Side-chain changes in a minibinder against a flavobacterial thioredoxin disulfide isomerase

The binder covered a loop-rich surface of a thioredoxin disulfide isomerase from Flavobacteriia. This surface comprised a tryptophan beside a pair of cysteines, a basic stretch of two arginines and a lysine, and a neighbouring patch of aromatic and small nonpolar residues.

Target sequence: MKKAVLLFLVFCGTTLMAQDWQPSWEVATKTSETTNKPILLVFSGSDWCAPCIKLDRDIWSTQVFQAFAKDHLVLYKADFPRRKANQLPEPLATQNKQLAAQLNAKGYFPLVVMLSTKKEVLGQTAYLNISPEEYTNKLKAMAANE

The starting design, a 71-residue helical minibinder: SRYDDDFDILLAREYQKAYNAEFNRRLRRRLRERGDDDDIDDVIDEVMNDPEFMRWIDEMEEEFERLRRAA

Folding the sequences together gives this model.
């Protein structure tokens, strides 16, 4: 009985953790407003930017980050792929370009931006070669800025 | 503290700028060698999987980490 409940909870948790990144900026902003959570906006080059790929591998994919993000953040990745096979649908690509014009004018990849529910910048960071615990603590402190 | 975070971010941005310049230089070089064609995905794979570029990345990350620790 108790072991069967634990197995069920682990299964559900695994499924939910695979789907944290929001599908569009519109959905991300709406979710941020309804849940009163800040947005973690990541400008990324998923198929050409080695530090972006390391950030995904070493930070975003970890259970430490995902556990914090699930309860505290709305996640959106503004991706700028260069491969033809990875090109985004035009509405998403256009929106990501508009976000970059507003929040990443210098073209840094990666750029990690914490936004309030009113879309005010609470802080920024980049790829740092530090533990996921340490990186998540920096994000936590950033989200606490008001 | 904020000043510690600012230095880490400045170094990360300098590394990122160096990475972008080097990646684009290697991409443009390989595209010139192949001519103007439709196989950009293969060229990106060649750049990203080039052992010499991988070593360059490792050396740059080591240098930036050394600078971060020395400050």
């Amino acid at each position: 009985m108790k072991k069967a409940v634990l197995l069920f909870l682990v299964f559900c948790g695994t499924t939910l953790m695979a789907q944290d990144w929001q599908p569009s900026w519109e959905v991300a902003t709406k979710t941020s407003e309804t849940t009163n959570k800040p947005i973690l906006l990541v400008f990324s080059g998923s198929d050409w930017c080695a530090p972006c790929i390391k950030l995904d591998r070493d930070i975003w994919s970890t259970q430490v980050f995902q556990a914090f993000a699930k309860d505290h953040l709305v996640l959106y990745k503004a991706d700028f792929p260069r491969r033809k096979a990875n090109q985004l649908p035009e509405p998403l690509a256009t929106q990501n370009k508009q976000l970059a014009a507003q929040l990443n004018a210098k073209g840094y990849f990666p750029l990690v931006v914490m936004l309030s529910t009113k879309k005010e910048v609470l802080g920024q960071t980049a790829y740092l070669n530090i533990s996921p615990e340490e990186y998540t603590n920096k994000l936590k402190a950033m989200a606490a800025n008001e | 503290s904020r000043y510690d975070d600012d230095f880490d971010i400045l170094l990360a941005r300098e590394y990122q700028k160096a990475y972008n310049a080097e990646f684009n230089r290697r991409l443009r070089r390989r595209l010139r060698e192949r001519g103007d064609d439709d196989d950009i995905d293969d060229v990106i794979d060649e750049v990203m999987n080039d052992p010499e570029f991988m070593r360059w990345i490792d050396e740059m990350e080591e240098e930036f980490e050394r600078l971060r620790r020395a400050a």

Binder helix 1 lay across target Trp48, Pro51, Tyr108 and Phe109, helix 2 met the basic stretch from Arg82 to Lys84, and helix 3 reached target Lys54. All structures and outcomes were computed, and none was measured in a laboratory. Each round compared one binder mutation with the parent, meaning the best design up to that point.

The D41T variant was predicted to bind far worse than the parent. Asp41, on binder helix 2, had rested against target Arg83 and Lys84 and hydrogen-bonded to the backbone of Lys84 and Ala85. The variant could not be placed reliably, suggesting that a neutral, branched threonine was a poor substitute for the carboxylate.

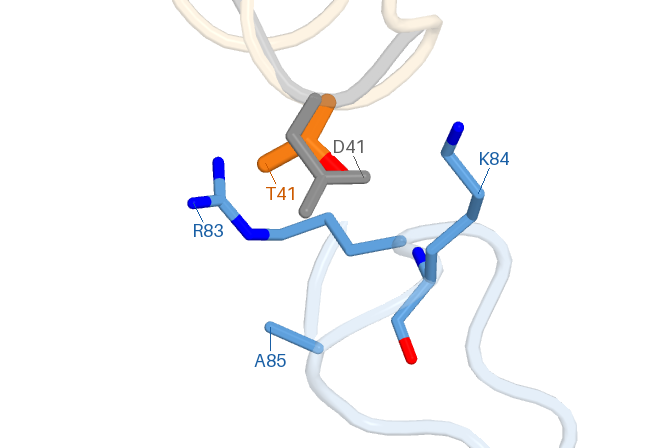
D41T laid onto the parent's pose beside target Arg83, Lys84 and Ala85, with the old side chain gray, the new one orange and target residues blue. Here and below, any dashes link polar atoms that lie close in one sampled model; only those that persist from model to model count as bonds in the text.

Set against the parent, F64M was computed to be about equivalent. Neither phenylalanine nor methionine at this helix 3 position kept up any contact with the target, and the mutation was not retained.

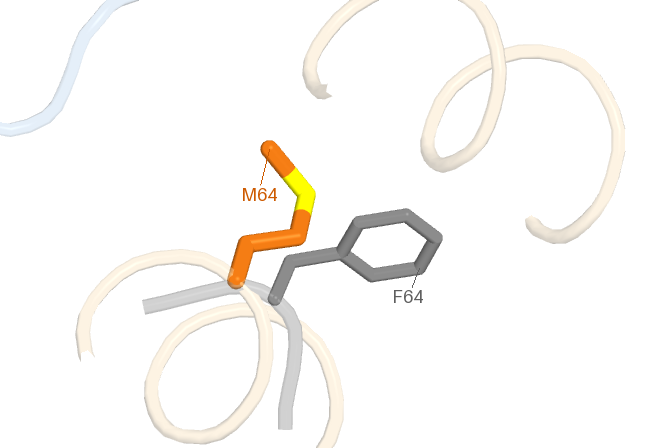
F64M, with no target residue near enough to be drawn.

A12T pushed predicted binding downward. Ala12 of binder helix 1 had only grazed target Ala126, Tyr127 and Leu128, whereas threonine pressed against Ala126. The closer contact may have amounted to crowding in a space suited to a methyl group.

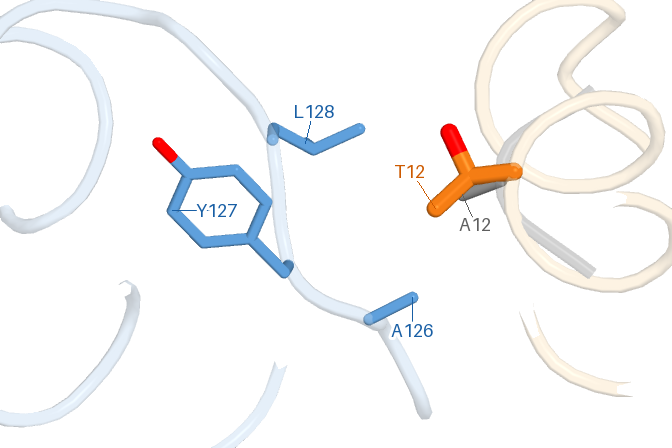
A12T with target Ala126, Tyr127 and Leu128.

Q16K brought a large predicted loss of affinity. Gln16 of binder helix 1 had lain against target Tyr108 and Phe109 and hydrogen-bonded to the backbone of Phe109 and Pro110. Lysine gave no dependable pose, perhaps because it put a charge where a neutral amide had fitted.

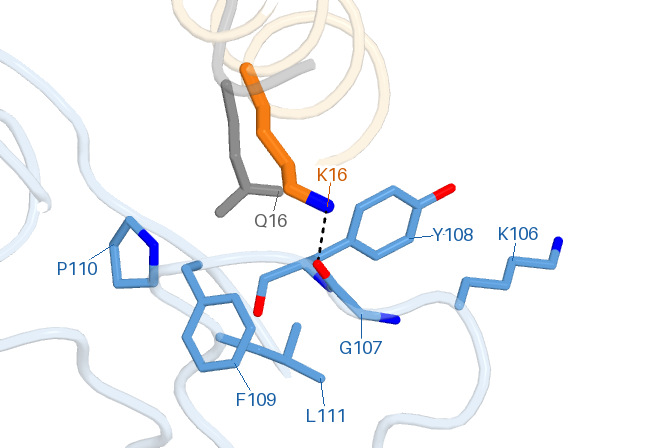
Q16K with the target segment from Lys106 to Leu111.

When D45K was applied, binding was expected to stay about the same. The salt bridge from binder helix 2 to target Arg83 gave way to a lysine lying against that arginine despite their like charges, and binder Asp41 lost a backbone hydrogen bond to it. The bridge therefore seemed dispensable, although the parent was kept.

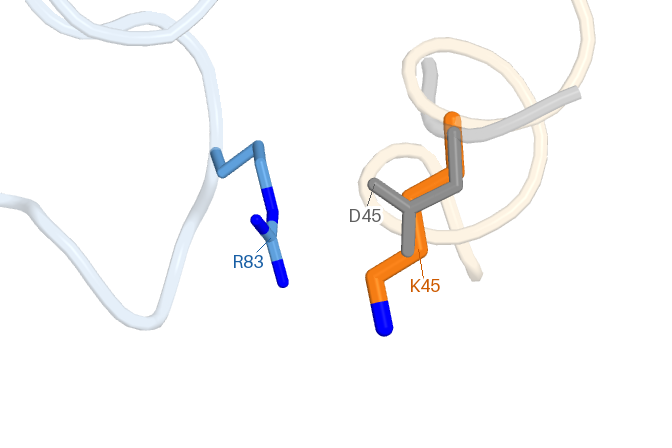
D45K with target Arg83.

N20E was predicted to make a far better binder and became the parent. Asparagine at this helix 1 position had rested on target Trp48, and glutamate preserved that contact while adding a salt bridge to target Arg82. It apparently had both the length and the charge to engage the two residues at once.

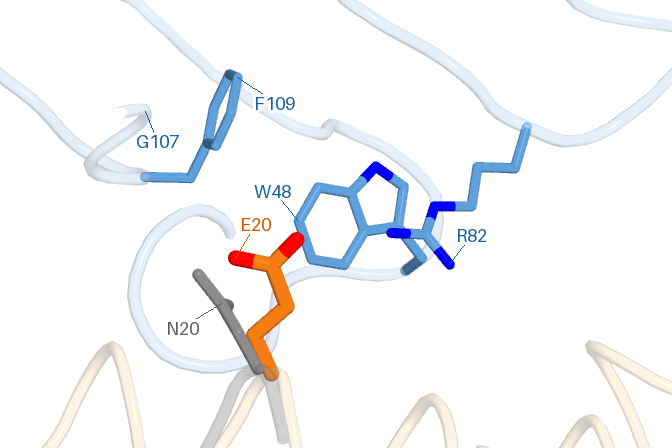
N20E with target Trp48, Arg82, Gly107 and Phe109.

For the D8W variant, the modelled interface was weaker. Both side chains at this helix 1 position merely brushed target Leu128. Elsewhere, target Pro51 exchanged binder Tyr15 for Gln16 as a partner, Gln16 left target Phe109, and binder Lys17 gained a hydrogen bond to the backbone of target Lys106. These mixed shifts offered no clear explanation.

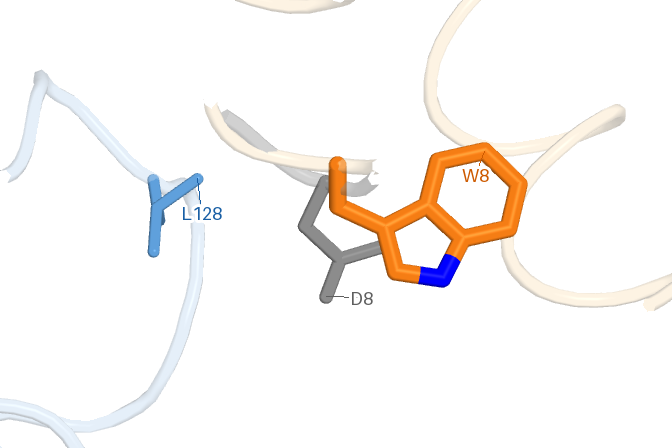
D8W with target Leu128.

Relative to the parent, A12D was computed to be far worse. Alanine had sat lightly against target Ala126 to Leu128, and with aspartate no trustworthy arrangement emerged. Together with the threonine result, this suggested a tight space in which a charge was especially costly.

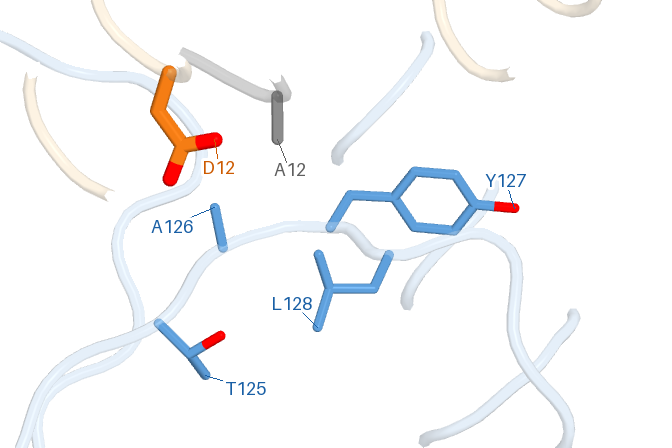
A12D with target Thr125, Ala126, Tyr127 and Leu128.

E61M drove predicted binding sharply downward. Glu61 of binder helix 3 had lain alongside target Lys54 and formed a salt bridge with it. The variant's position on the target was uncertain, plausibly because methionine offered similar length without the complementary charge.

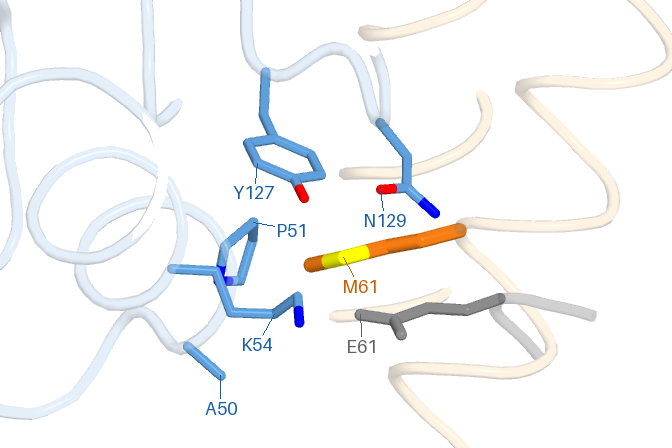
E61M with target Ala50, Pro51, Lys54, Tyr127 and Asn129.

With Q16M, the calculations pointed to a large loss of affinity. In this parent, binder Gln16 contacted target Phe109 and Pro110, whereas methionine settled against Trp48, Cys49 and Phe109. Nonpolar packing seemed unable to replace an amide beside the target backbone, although the parent's own contacts did not establish lost hydrogen bonds as the cause.

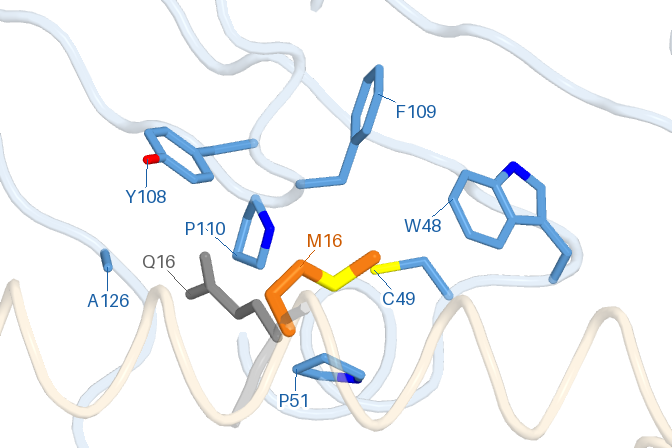
Q16M with target residues including Trp48, Cys49, Phe109 and Pro110.

When Y15L was introduced, binding was expected to weaken. Tyr15 of binder helix 1 had leaned on target Pro51, but leucine found no lasting partner. Binder Glu61 also lost its packing against target Lys54, while Gln16 gained a hydrogen bond to the backbone of target Phe109. Aromatic rings pair well with proline, and leucine was probably too short to take over.

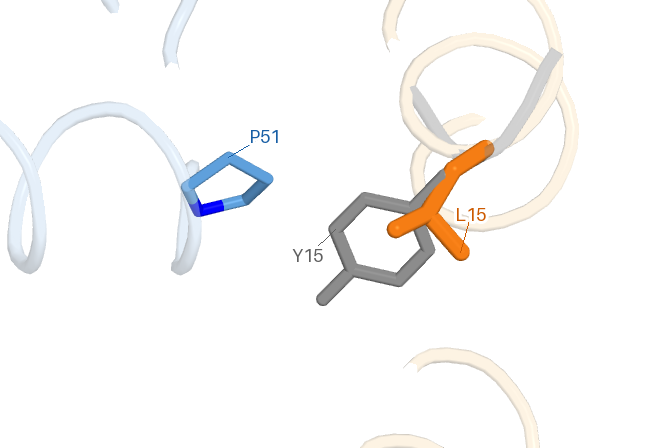
Y15L with target Pro51.

F23E was predicted to make a far poorer binder. Phe23 of binder helix 1 had spanned target Trp48 and Arg82, and its replacement left no credible pose. Although glutamate could in principle pair with the arginine, this site appeared to need a broad nonpolar ring.

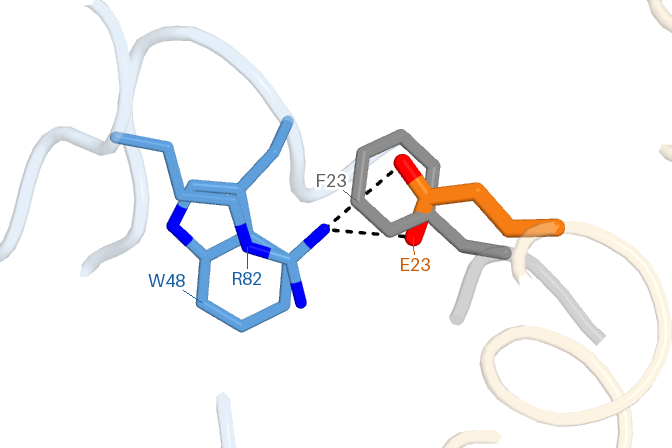
F23E with target Trp48 and Arg82.

The D41E variant was modelled as binding far worse and could not be positioned with confidence. Glutamate preserved the charge but added a methylene group. Since threonine had also fared badly, the hydrogen bonds to the backbone of target Lys84 and Ala85 probably required a carboxylate at aspartate's particular reach.

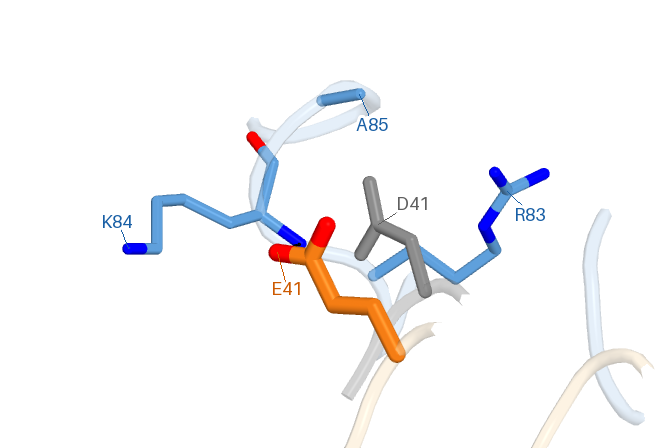
D41E with target Arg83, Lys84 and Ala85.

Compared with the parent, E61W came out far worse in the predictions, with no reliable binding geometry. Tryptophan, like methionine, could not reproduce the salt bridge to target Lys54, which strengthened the inference that helix 3 needed an acid there.

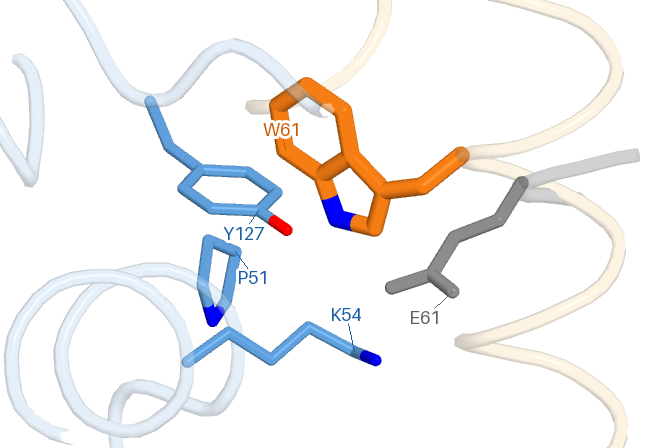
E61W with target Pro51, Lys54 and Tyr127.

D45Y sent predicted binding steeply downward and left the pose unresolved. Loss of the salt bridge to target Arg83 was an insufficient explanation, because lysine had been tolerated in the earlier parent. The bulky, rigid ring may have been harder to accommodate than a flexible chain.

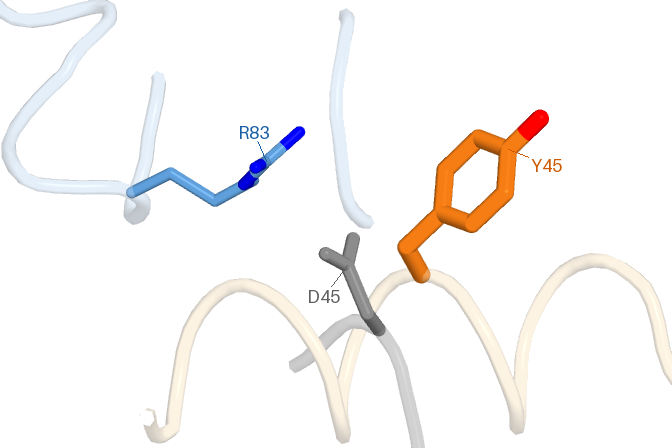
D45Y with target Arg83.

E20D carried a large computed loss of affinity. Aspartate made no salt bridge to target Arg82 and scarcely reached Trp48, so charge without length appeared inadequate. Binder Gln16 also shifted, giving up its packing on target Pro110 and gaining a hydrogen bond to the Phe109 backbone.

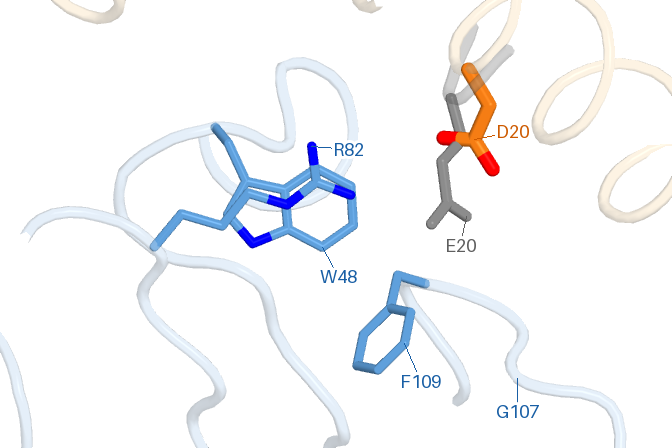
E20D with target Trp48, Arg82, Gly107 and Phe109.

When R13L was applied, binding was expected to strengthen, and this variant became the parent. Arg13 of binder helix 1 had touched target Tyr108 and hydrogen-bonded to Gln124, whereas leucine nestled against Tyr108 and Ala126. Binder Gln16 gained contact with target Pro51 and hydrogen bonds to the backbone of Phe109 and Tyr127. A compact hydrophobic residue may have seated the helix better on this patch.

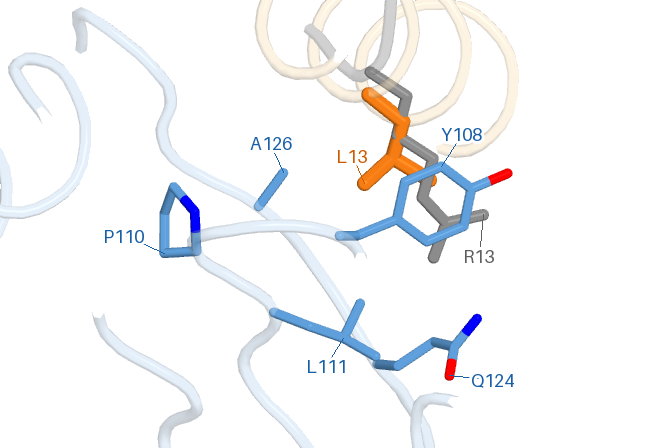
R13L with target Tyr108, Pro110, Leu111, Gln124 and Ala126.

E20G was predicted to make a worse binder than the new parent. Glycine removed the salt bridge to target Arg82 and most of the contact with Trp48, and binder Gln16 lost its hydrogen bonds to the backbone of target Phe109 and Pro110. Glycine's low helix propensity may also have contributed.

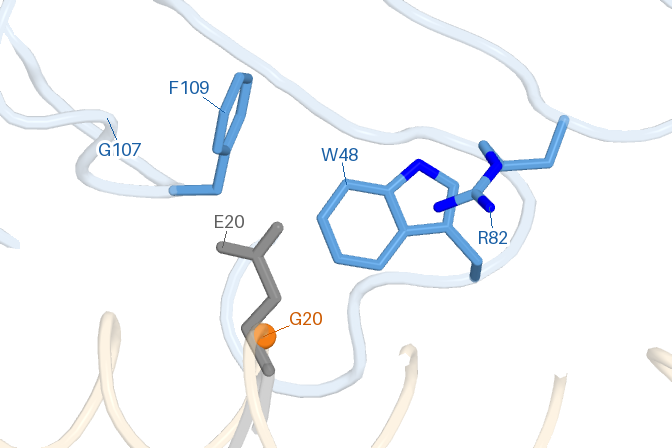
E20G with target Trp48, Arg82, Gly107 and Phe109.

For the M48S variant, modelled binding was weaker. Met48 of binder helix 2 had lain against the target's Trp48, while serine made no persistent contact. The small polar side chain presumably left part of the indole ring uncovered.

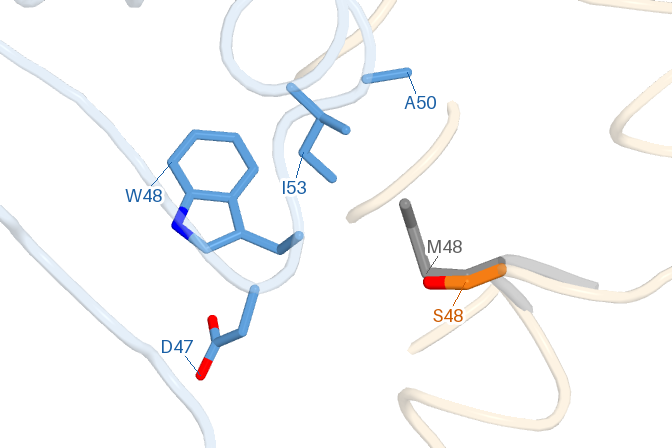
M48S with target Asp47, Trp48, Ala50 and Ile53.

The best design overall carried N20E and R13L. It was predicted to bind far better than the starting design, and its interface was modelled with confidence.

Final sequence: SRYDDDFDILLALEYQKAYEAEFNRRLRRRLRERGDDDDIDDVIDEVMNDPEFMRWIDEMEEEFERLRRAA

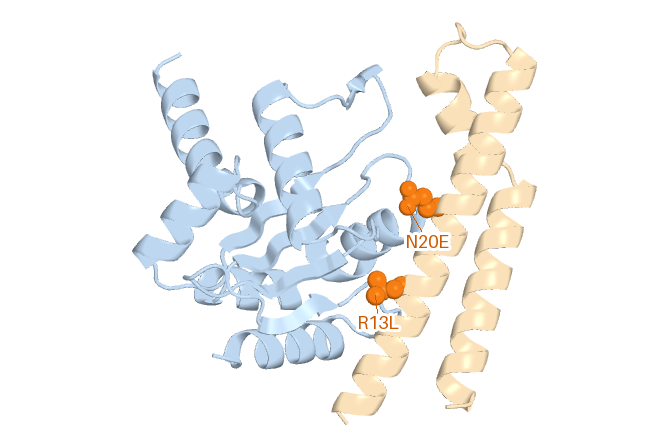
The final complex, with the target pale blue, the binder pale orange and the side chains changed by R13L and N20E as orange spheres.

Taken together, the predictions favored a binder that surrounded target Trp48 with large side chains. Binder Phe23 and Met48 served this purpose, as did Tyr19, which also hydrogen-bonded to the target backbone but was never varied. Nearby, the preferred binder residues were an aromatic Tyr15 against target Pro51, a hydrophobic Leu13 against target Tyr108 and Ala126, and the neutral amide of Gln16 beside the backbone of target Phe109 and Pro110.

The predictions also favored precisely placed acids on the binder: a long Glu20 for target Arg82, a short Asp41 for the backbone of target Lys84 and Ala85, and Glu61 for target Lys54. They disfavored neutralizing these acids, exchanging aspartate and glutamate at binder positions 20 and 41, enlarging binder Ala12, placing tyrosine at position 45, and substituting smaller polar residues for the nonpolar cover over target Trp48.